The target is a PqqD family protein from Roseburia.

Target sequence: MQKNRYQLRCAAGKYWLLDMEQDGETYRPPLMLNESGAYIFRQYMAGNTADKIAEELATMYGGIADDMRTDVMQFIRQMELQGIL

Starting nanobody sequence: EVQLLESGGGEVQPGGSLRLSCAASGFTVGLYYMSWYRQAPGKQREWVSVITSGGLTYYAESVKGRFTISRDNAKNTLYLQMSSLRAEDTAVYYCAKAKSFIPREEFGYWGQGTLVTVKP

The two are predicted to dock like this:
Amino acid sequence: MQKNRYQLRCAAGKYWLLDMEQDGETYRPPLMLNESGAYIFRQYMAGNTADKIAEELATMYGGIADDMRTDVMQFIRQMELQGIL
Amino acid sequence: EVQLLESGGGEVQPGGSLRLSCAASGFTVGLYYMSWYRQAPGKQREWVSVITSGGLTYYAESVKGRFTISRDNAKNTLYLQMSSLRAEDTAVYYCAKAKSFIPREEFGYWGQGTLVTVKP
């Protein structure tokens, strides 16, 4: 996991994932995340497991943790495939 | 996998009310931007309303003050409460799920639609 390469910023009321290592070889534009994606990213980078993140989301949104875990795992996999995580 | 099933459409008099439902499976409604769109015969599909993953709601000017989008994450269901219905609200209404956690990139999953007819 490349800590500190990508930073999550809140600007203009939106959540942006910024590549802090853009040195001119390849430009990667900021990636906007919705509120749940921003939460998952922050918690995963802080060392929380997908299971714990799903439990917290279920509490926050009033849902079922097992269902949330599928969505959380899919987010993490998507970020890994893009080289962000 | 991702499925969206709209219901609650029907015929109604001008000034009447209807509540549309969208039962979702394969994903958790509250984690994504969710929208209602509508399409009148011979017209382009138009955006009606969105609820963000954070719970904020936005409306097309033509329905503002008359329609209310909401969700019930425990039932995994999206709703559209329609009031003060007018003839121009006649359309097939579609529930739509954002394709990913990236808002406004695409609404890539759609239901079959439910018909709302407001009699003249």

All structures and binding outcomes here are computational predictions, and none comes from an experiment.

Q: In the nanobody's CDR3 loop, R104 (numbering each chain sequentially) has no lasting contact with the target. What does the replacement R104P do?

A: It is expected to reduce affinity, so the starting design remains the reference, the best design so far. The mutant has no reliable bound model. Proline restricts the backbone and may distort the loop.

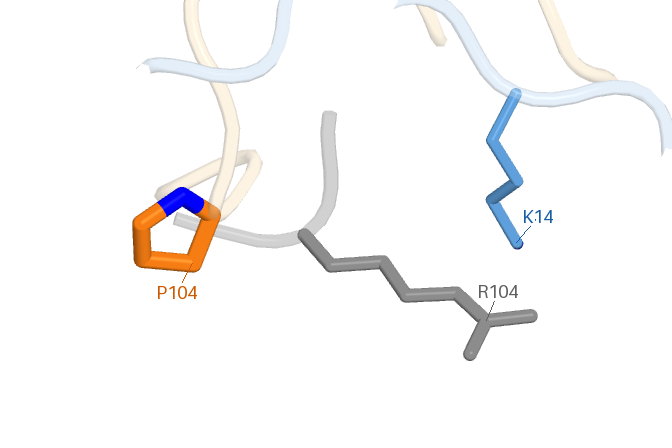
R104P near target K14, with the old side chain in gray, the new one in orange and the target in blue. Only one of the repeated predictions is pictured each time, with dashes for its possible hydrogen bonds; the text goes by what most predictions agree on, which may be fewer bonds.

Q: T52 in CDR2 grazes target E35. F101 in CDR3 forms a backbone-to-backbone hydrogen bond with target N34 and sits against N34, S36, G37, I40, D71 and F75. How do T52Y and F101S fare together?

A: A large drop in affinity is expected, and the complex cannot be modelled with confidence. Serine probably leaves the phenylalanine's space unfilled, although the bulky tyrosine could share the blame.

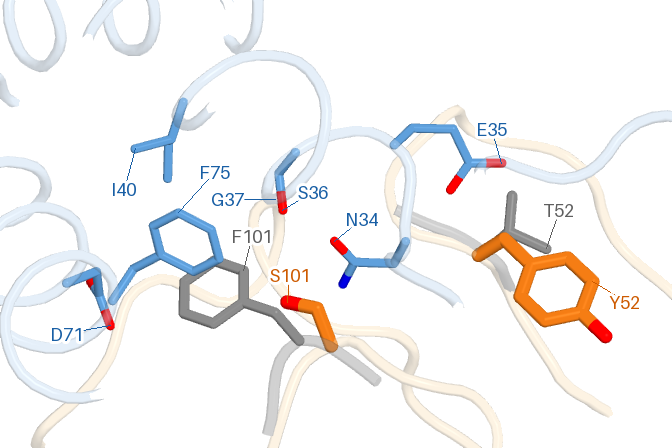
T52Y and F101S overlaid on the reference pose, with target N34, E35, I40, D71 and F75.

Q: S53 in CDR2 rests on target N34 and hydrogen-bonds to the side chain and backbone of E35, while its own backbone bonds to target Y61. What happens with S53Y?

A: This mutant is expected to reduce affinity sharply. No dependable pose emerges, but an aromatic ring is probably too large for the serine's close polar contacts.

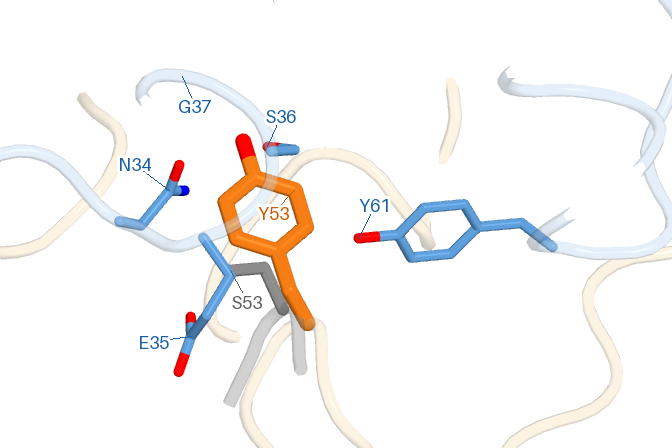
S53Y overlaid on the reference pose, beside target N34, E35, S36 and Y61.

Q: What about S53K, which exchanges the same serine, and its hydroxyl beside target E35, for a positively charged side chain?

A: Affinity is again expected to fall steeply, with no trustworthy pose. Lysine could in principle pair with glutamate, but its length may matter more here than its charge.

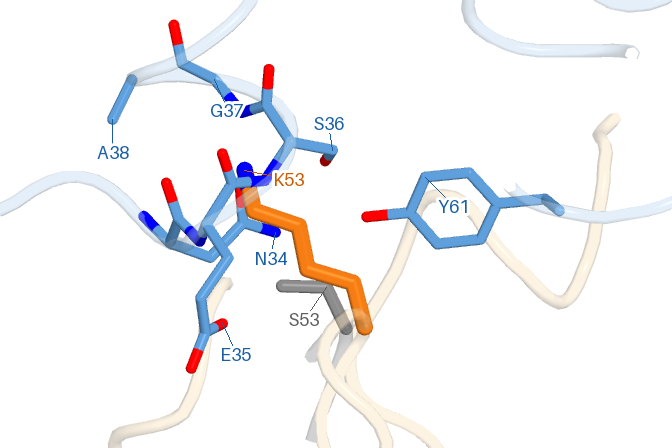
S53K overlaid on the reference pose, with target N34 through A38 and Y61.

Q: Binder F101 lies among target N34, S36, G37, I40, D71 and F75. What comes of F101M?

A: It is expected to enhance affinity greatly, and this mutant becomes the reference. M101 touches the same residues and keeps the backbone bond to N34, so the contacts alone do not explain the gain. A flexible hydrophobic chain may fit between the target's helices more comfortably than a rigid ring.

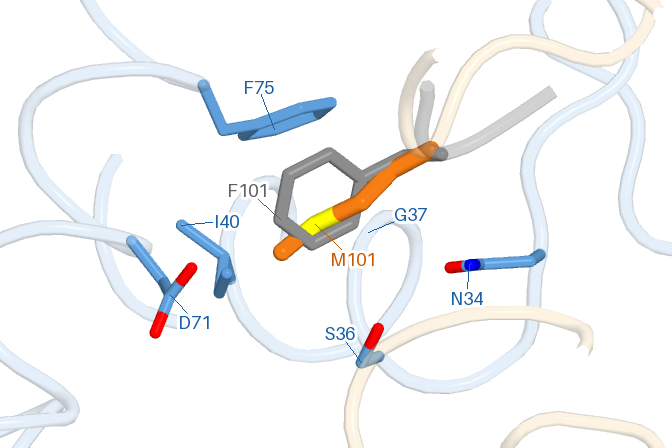
F101M among target N34, S36, G37, I40, D71 and F75.

Q: With M101 in place, binder S53 still hydrogen-bonds to target E35 and Y61. How does S53N compare?

A: The expected result is much lower affinity, and the binding geometry is uncertain. Asparagine is polar too, but its amide may be unable to reproduce the bonds of a short hydroxyl.

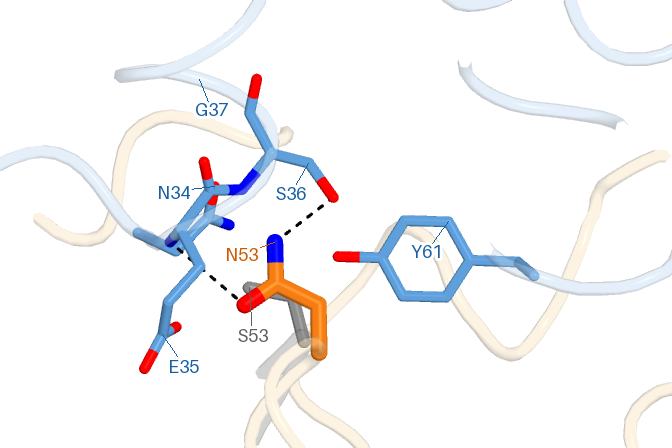
S53N beside target N34, E35, S36 and Y61.

Q: S100 in CDR3 only brushes target N34 and Q78. What is the effect of S100D?

A: The replacement is expected to enhance affinity and joins M101 in the reference. D100 lies against target Q78 and hydrogen-bonds to it, while binder I102 loses its contact with that residue. The carboxylate probably turns a glancing encounter with the glutamine's amide into a defined interaction.

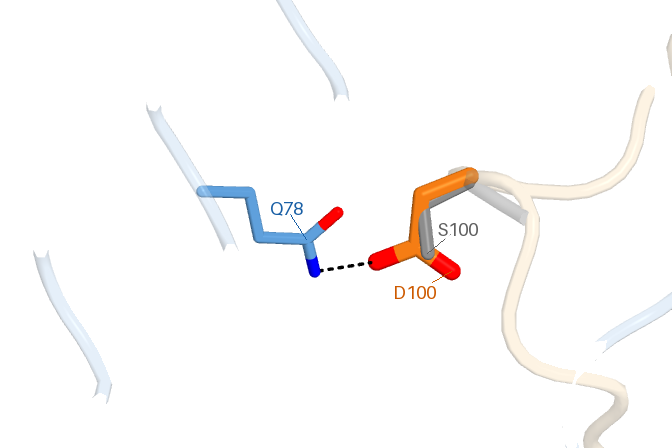
S100D next to target Q78.

Q: I102 in CDR3 leans on the target's L31. What follows from I102L, a swap between isomers?

A: Affinity is expected to be greatly reduced. L102 touches both L31 and L33 of the target, so its contacts do not account for the loss. Isoleucine branches closer to the backbone, which may help hold the loop in shape.

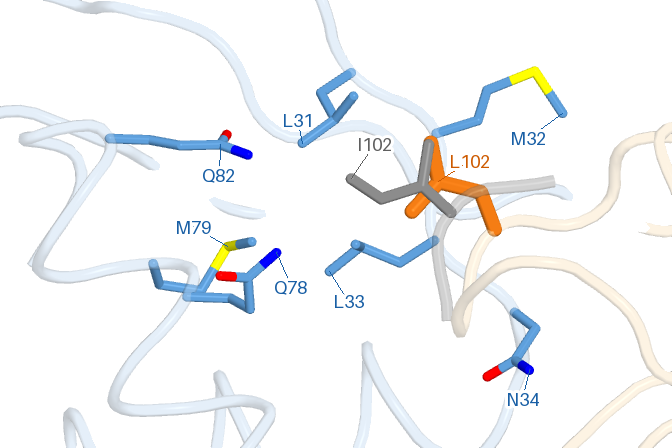
I102L with target L31 through N34, Q78, M79 and Q82.

Q: In the current reference, binder R104 makes faint contact with target Q78. How does R104P behave in this setting?

A: Here it is expected to reduce affinity strongly. P104 does reach target M32, but that contact may be too little to offset a constrained CDR3 backbone or the loss of arginine's charge.

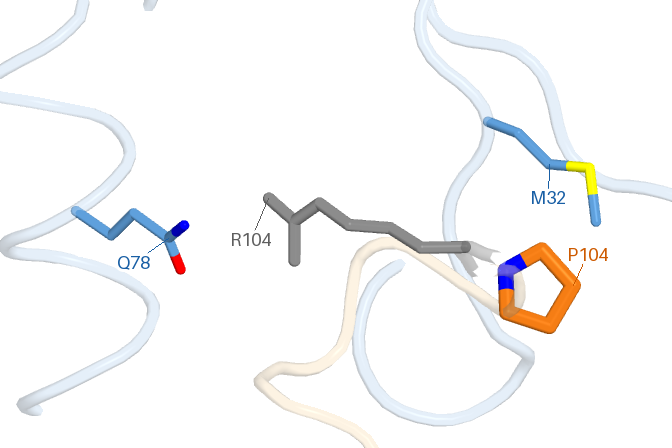
R104P with target M32 and Q78.

Q: G54 in CDR2 hydrogen-bonds to target E35 through its backbone. What does G54T bring?

A: It brings a large expected reduction in affinity. T54 presses against E35 without the backbone bond, and binder S53 loses its bond to target Y61. The branched side chain may push this turn out of position.

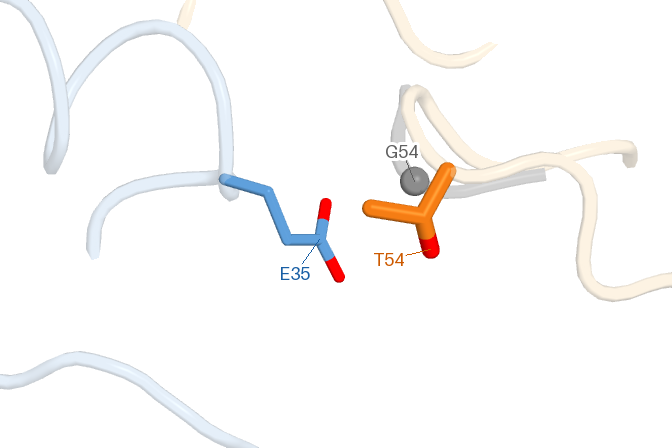
G54T beside target E35.

Q: G30 in CDR1 skims target Y61, and binder I102 rests against target L31. What if G30I and I102P are combined?

A: The pair is expected to reduce affinity severely and yields no convincing complex. Either replacement could be responsible, since losing a glycine and adding a proline both limit the shapes a loop can take.

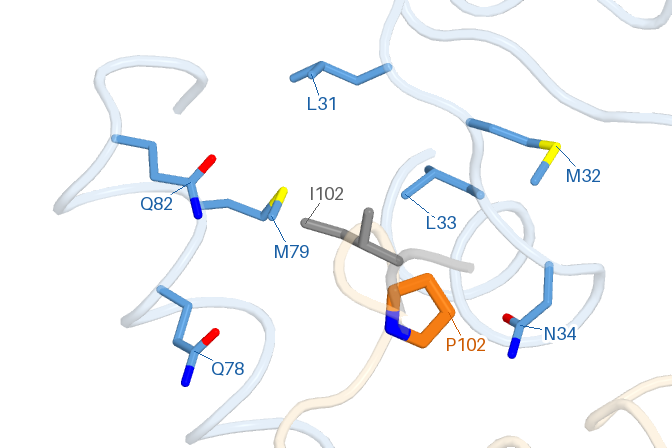
I102P with target L31 through N34, Q78, M79 and Q82.

Q: How does I102Q fare, putting a polar amide where isoleucine meets target L31?

A: Much weaker affinity is expected, with no clear bound arrangement. Taken with the leucine mutant, this suggests that the position depends on isoleucine's particular shape, beyond simple hydrophobicity.

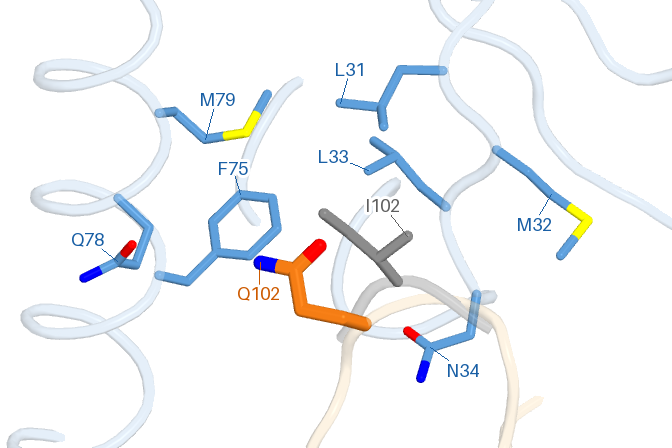
I102Q with target L31 through N34, F75, Q78 and M79.

Q: In CDR1, F27 lightly touches target D71. The binder's own L31 bonds through its backbone to target N34 and S36 and nestles against S36, L57, Y61, M68 and D71. What do F27K and L31I do together?

A: They are expected to reduce affinity by a wide margin. K27 only grazes target D71 and Q74, while I31 keeps the backbone bonds but no longer reaches target L57. Binder T28 also loses its hydrogen bonds to D71. CDR1 may have shifted, though neither replacement can be singled out.

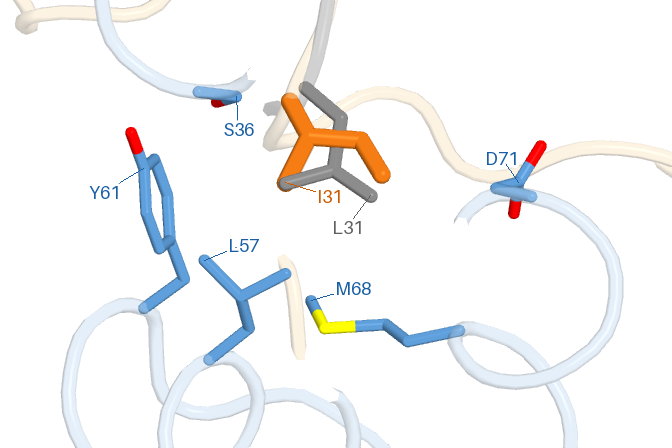
Binder L31I among target S36, L57, Y61, M68 and D71.

Q: Binder G54 bonds through its backbone to target E35, and P103 in CDR3 lies along target M32, L33 and N34. What is the result of G54A with P103V?

A: This mutant is expected to enhance affinity, and both replacements enter the reference. A54 keeps the E35 bond and adds packing there, although binder S53 loses its bond to target Y61. V103 keeps proline's contacts and gains a backbone-to-backbone hydrogen bond with M32.

Unlike proline, valine has a backbone NH to offer the target's strand, and alanine may be small enough to fit where threonine disturbs the turn. Either or both could supply the gain.

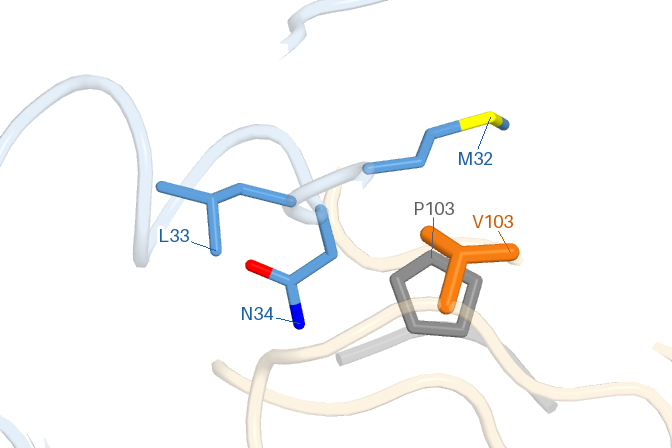
P103V alongside target M32, L33 and N34.

Q: Binder V103 now bonds to target M32 and contacts M32, L33 and N34. What does V103R change?

A: Affinity is expected to decline. R103 makes no persistent contact with the target, and the return of the bond between binder S53 and target Y61 apparently does not compensate. A long, charged side chain probably sits poorly against this largely hydrophobic strand.

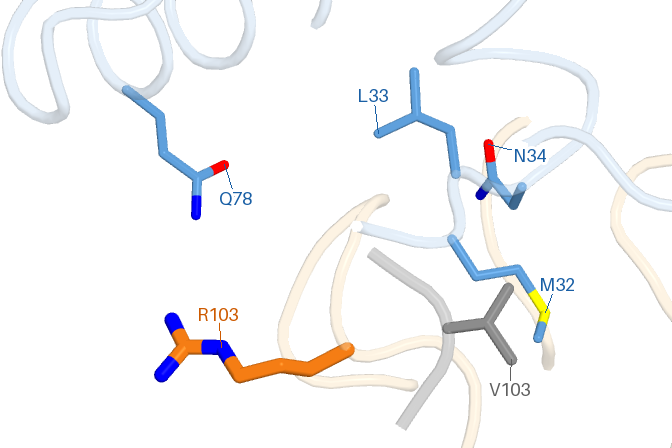
V103R with target M32, L33, N34 and Q78.

Q: Binder S53 now touches target N34 and hydrogen-bonds to the side chain and backbone of E35. Where does S53D leave the design?

A: Expected affinity is about unchanged, and the reference keeps its serine. D53 contacts target N34 and E35, and bonds to the backbones of E35 and S36 and to the S36 side chain. Its neighbour A54 loses its bond to E35. Aspartate is well suited to accepting hydrogen bonds at the start of a helix, which may balance what is lost.

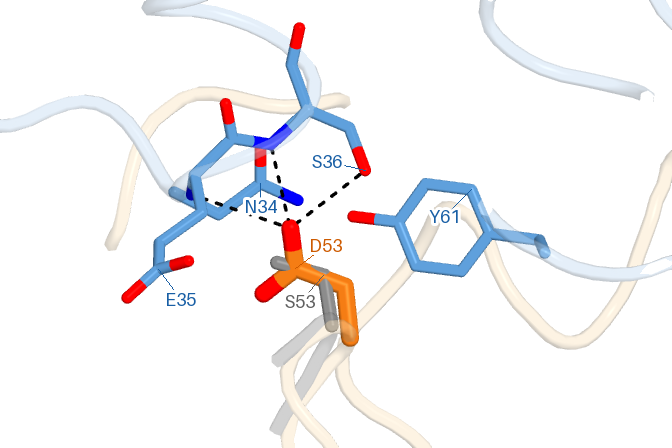
S53D beside target N34, E35, S36 and Y61.

The best design overall carries G54A, S100D, F101M and P103V. Together they are expected to enhance affinity greatly over the start, and the interface is modelled with confidence.

Final sequence: EVQLLESGGGEVQPGGSLRLSCAASGFTVGLYYMSWYRQAPGKQREWVSVITSAGLTYYAESVKGRFTISRDNAKNTLYLQMSSLRAEDTAVYYCAKAKDMIVREEFGYWGQGTLVTVKP

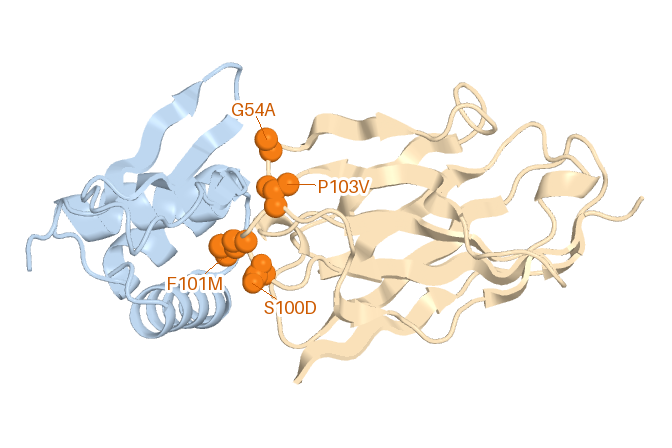
The final complex, with the target in pale blue, the binder in pale orange and the side chains of G54A, S100D, F101M and P103V as orange spheres.

The predictions favor a binder that gathers its loops around target M32 through G37 and reaches the neighbouring helices. In CDR3, they favor a flexible hydrophobic methionine at 101 against target I40 and F75, an aspartate at 100 to bond with target Q78, and isoleucine at 102. Valine at 103 pairs with the backbone of target M32, though its benefit is seen only together with binder A54.

In CDR1, the favored design keeps T28 and Y32 bonded to target D71, and its own L31 tucked against target L57, Y61 and M68. Binder Y33 rests on target N34, and framework N73 bonds to the backbone of target Y61. In CDR2, the models prefer small residues near target E35: serine at 53, with aspartate about equal, and alanine or glycine at 54.

The predictions argue against tyrosine, lysine or asparagine at binder position 53, threonine at 54, leucine or glutamine at 102, arginine at 103 and proline at 104. Extra contact alone does not ensure better predicted affinity, and the favored side chains are those that appear to fit while preserving the backbone bonds to target M32 through S36.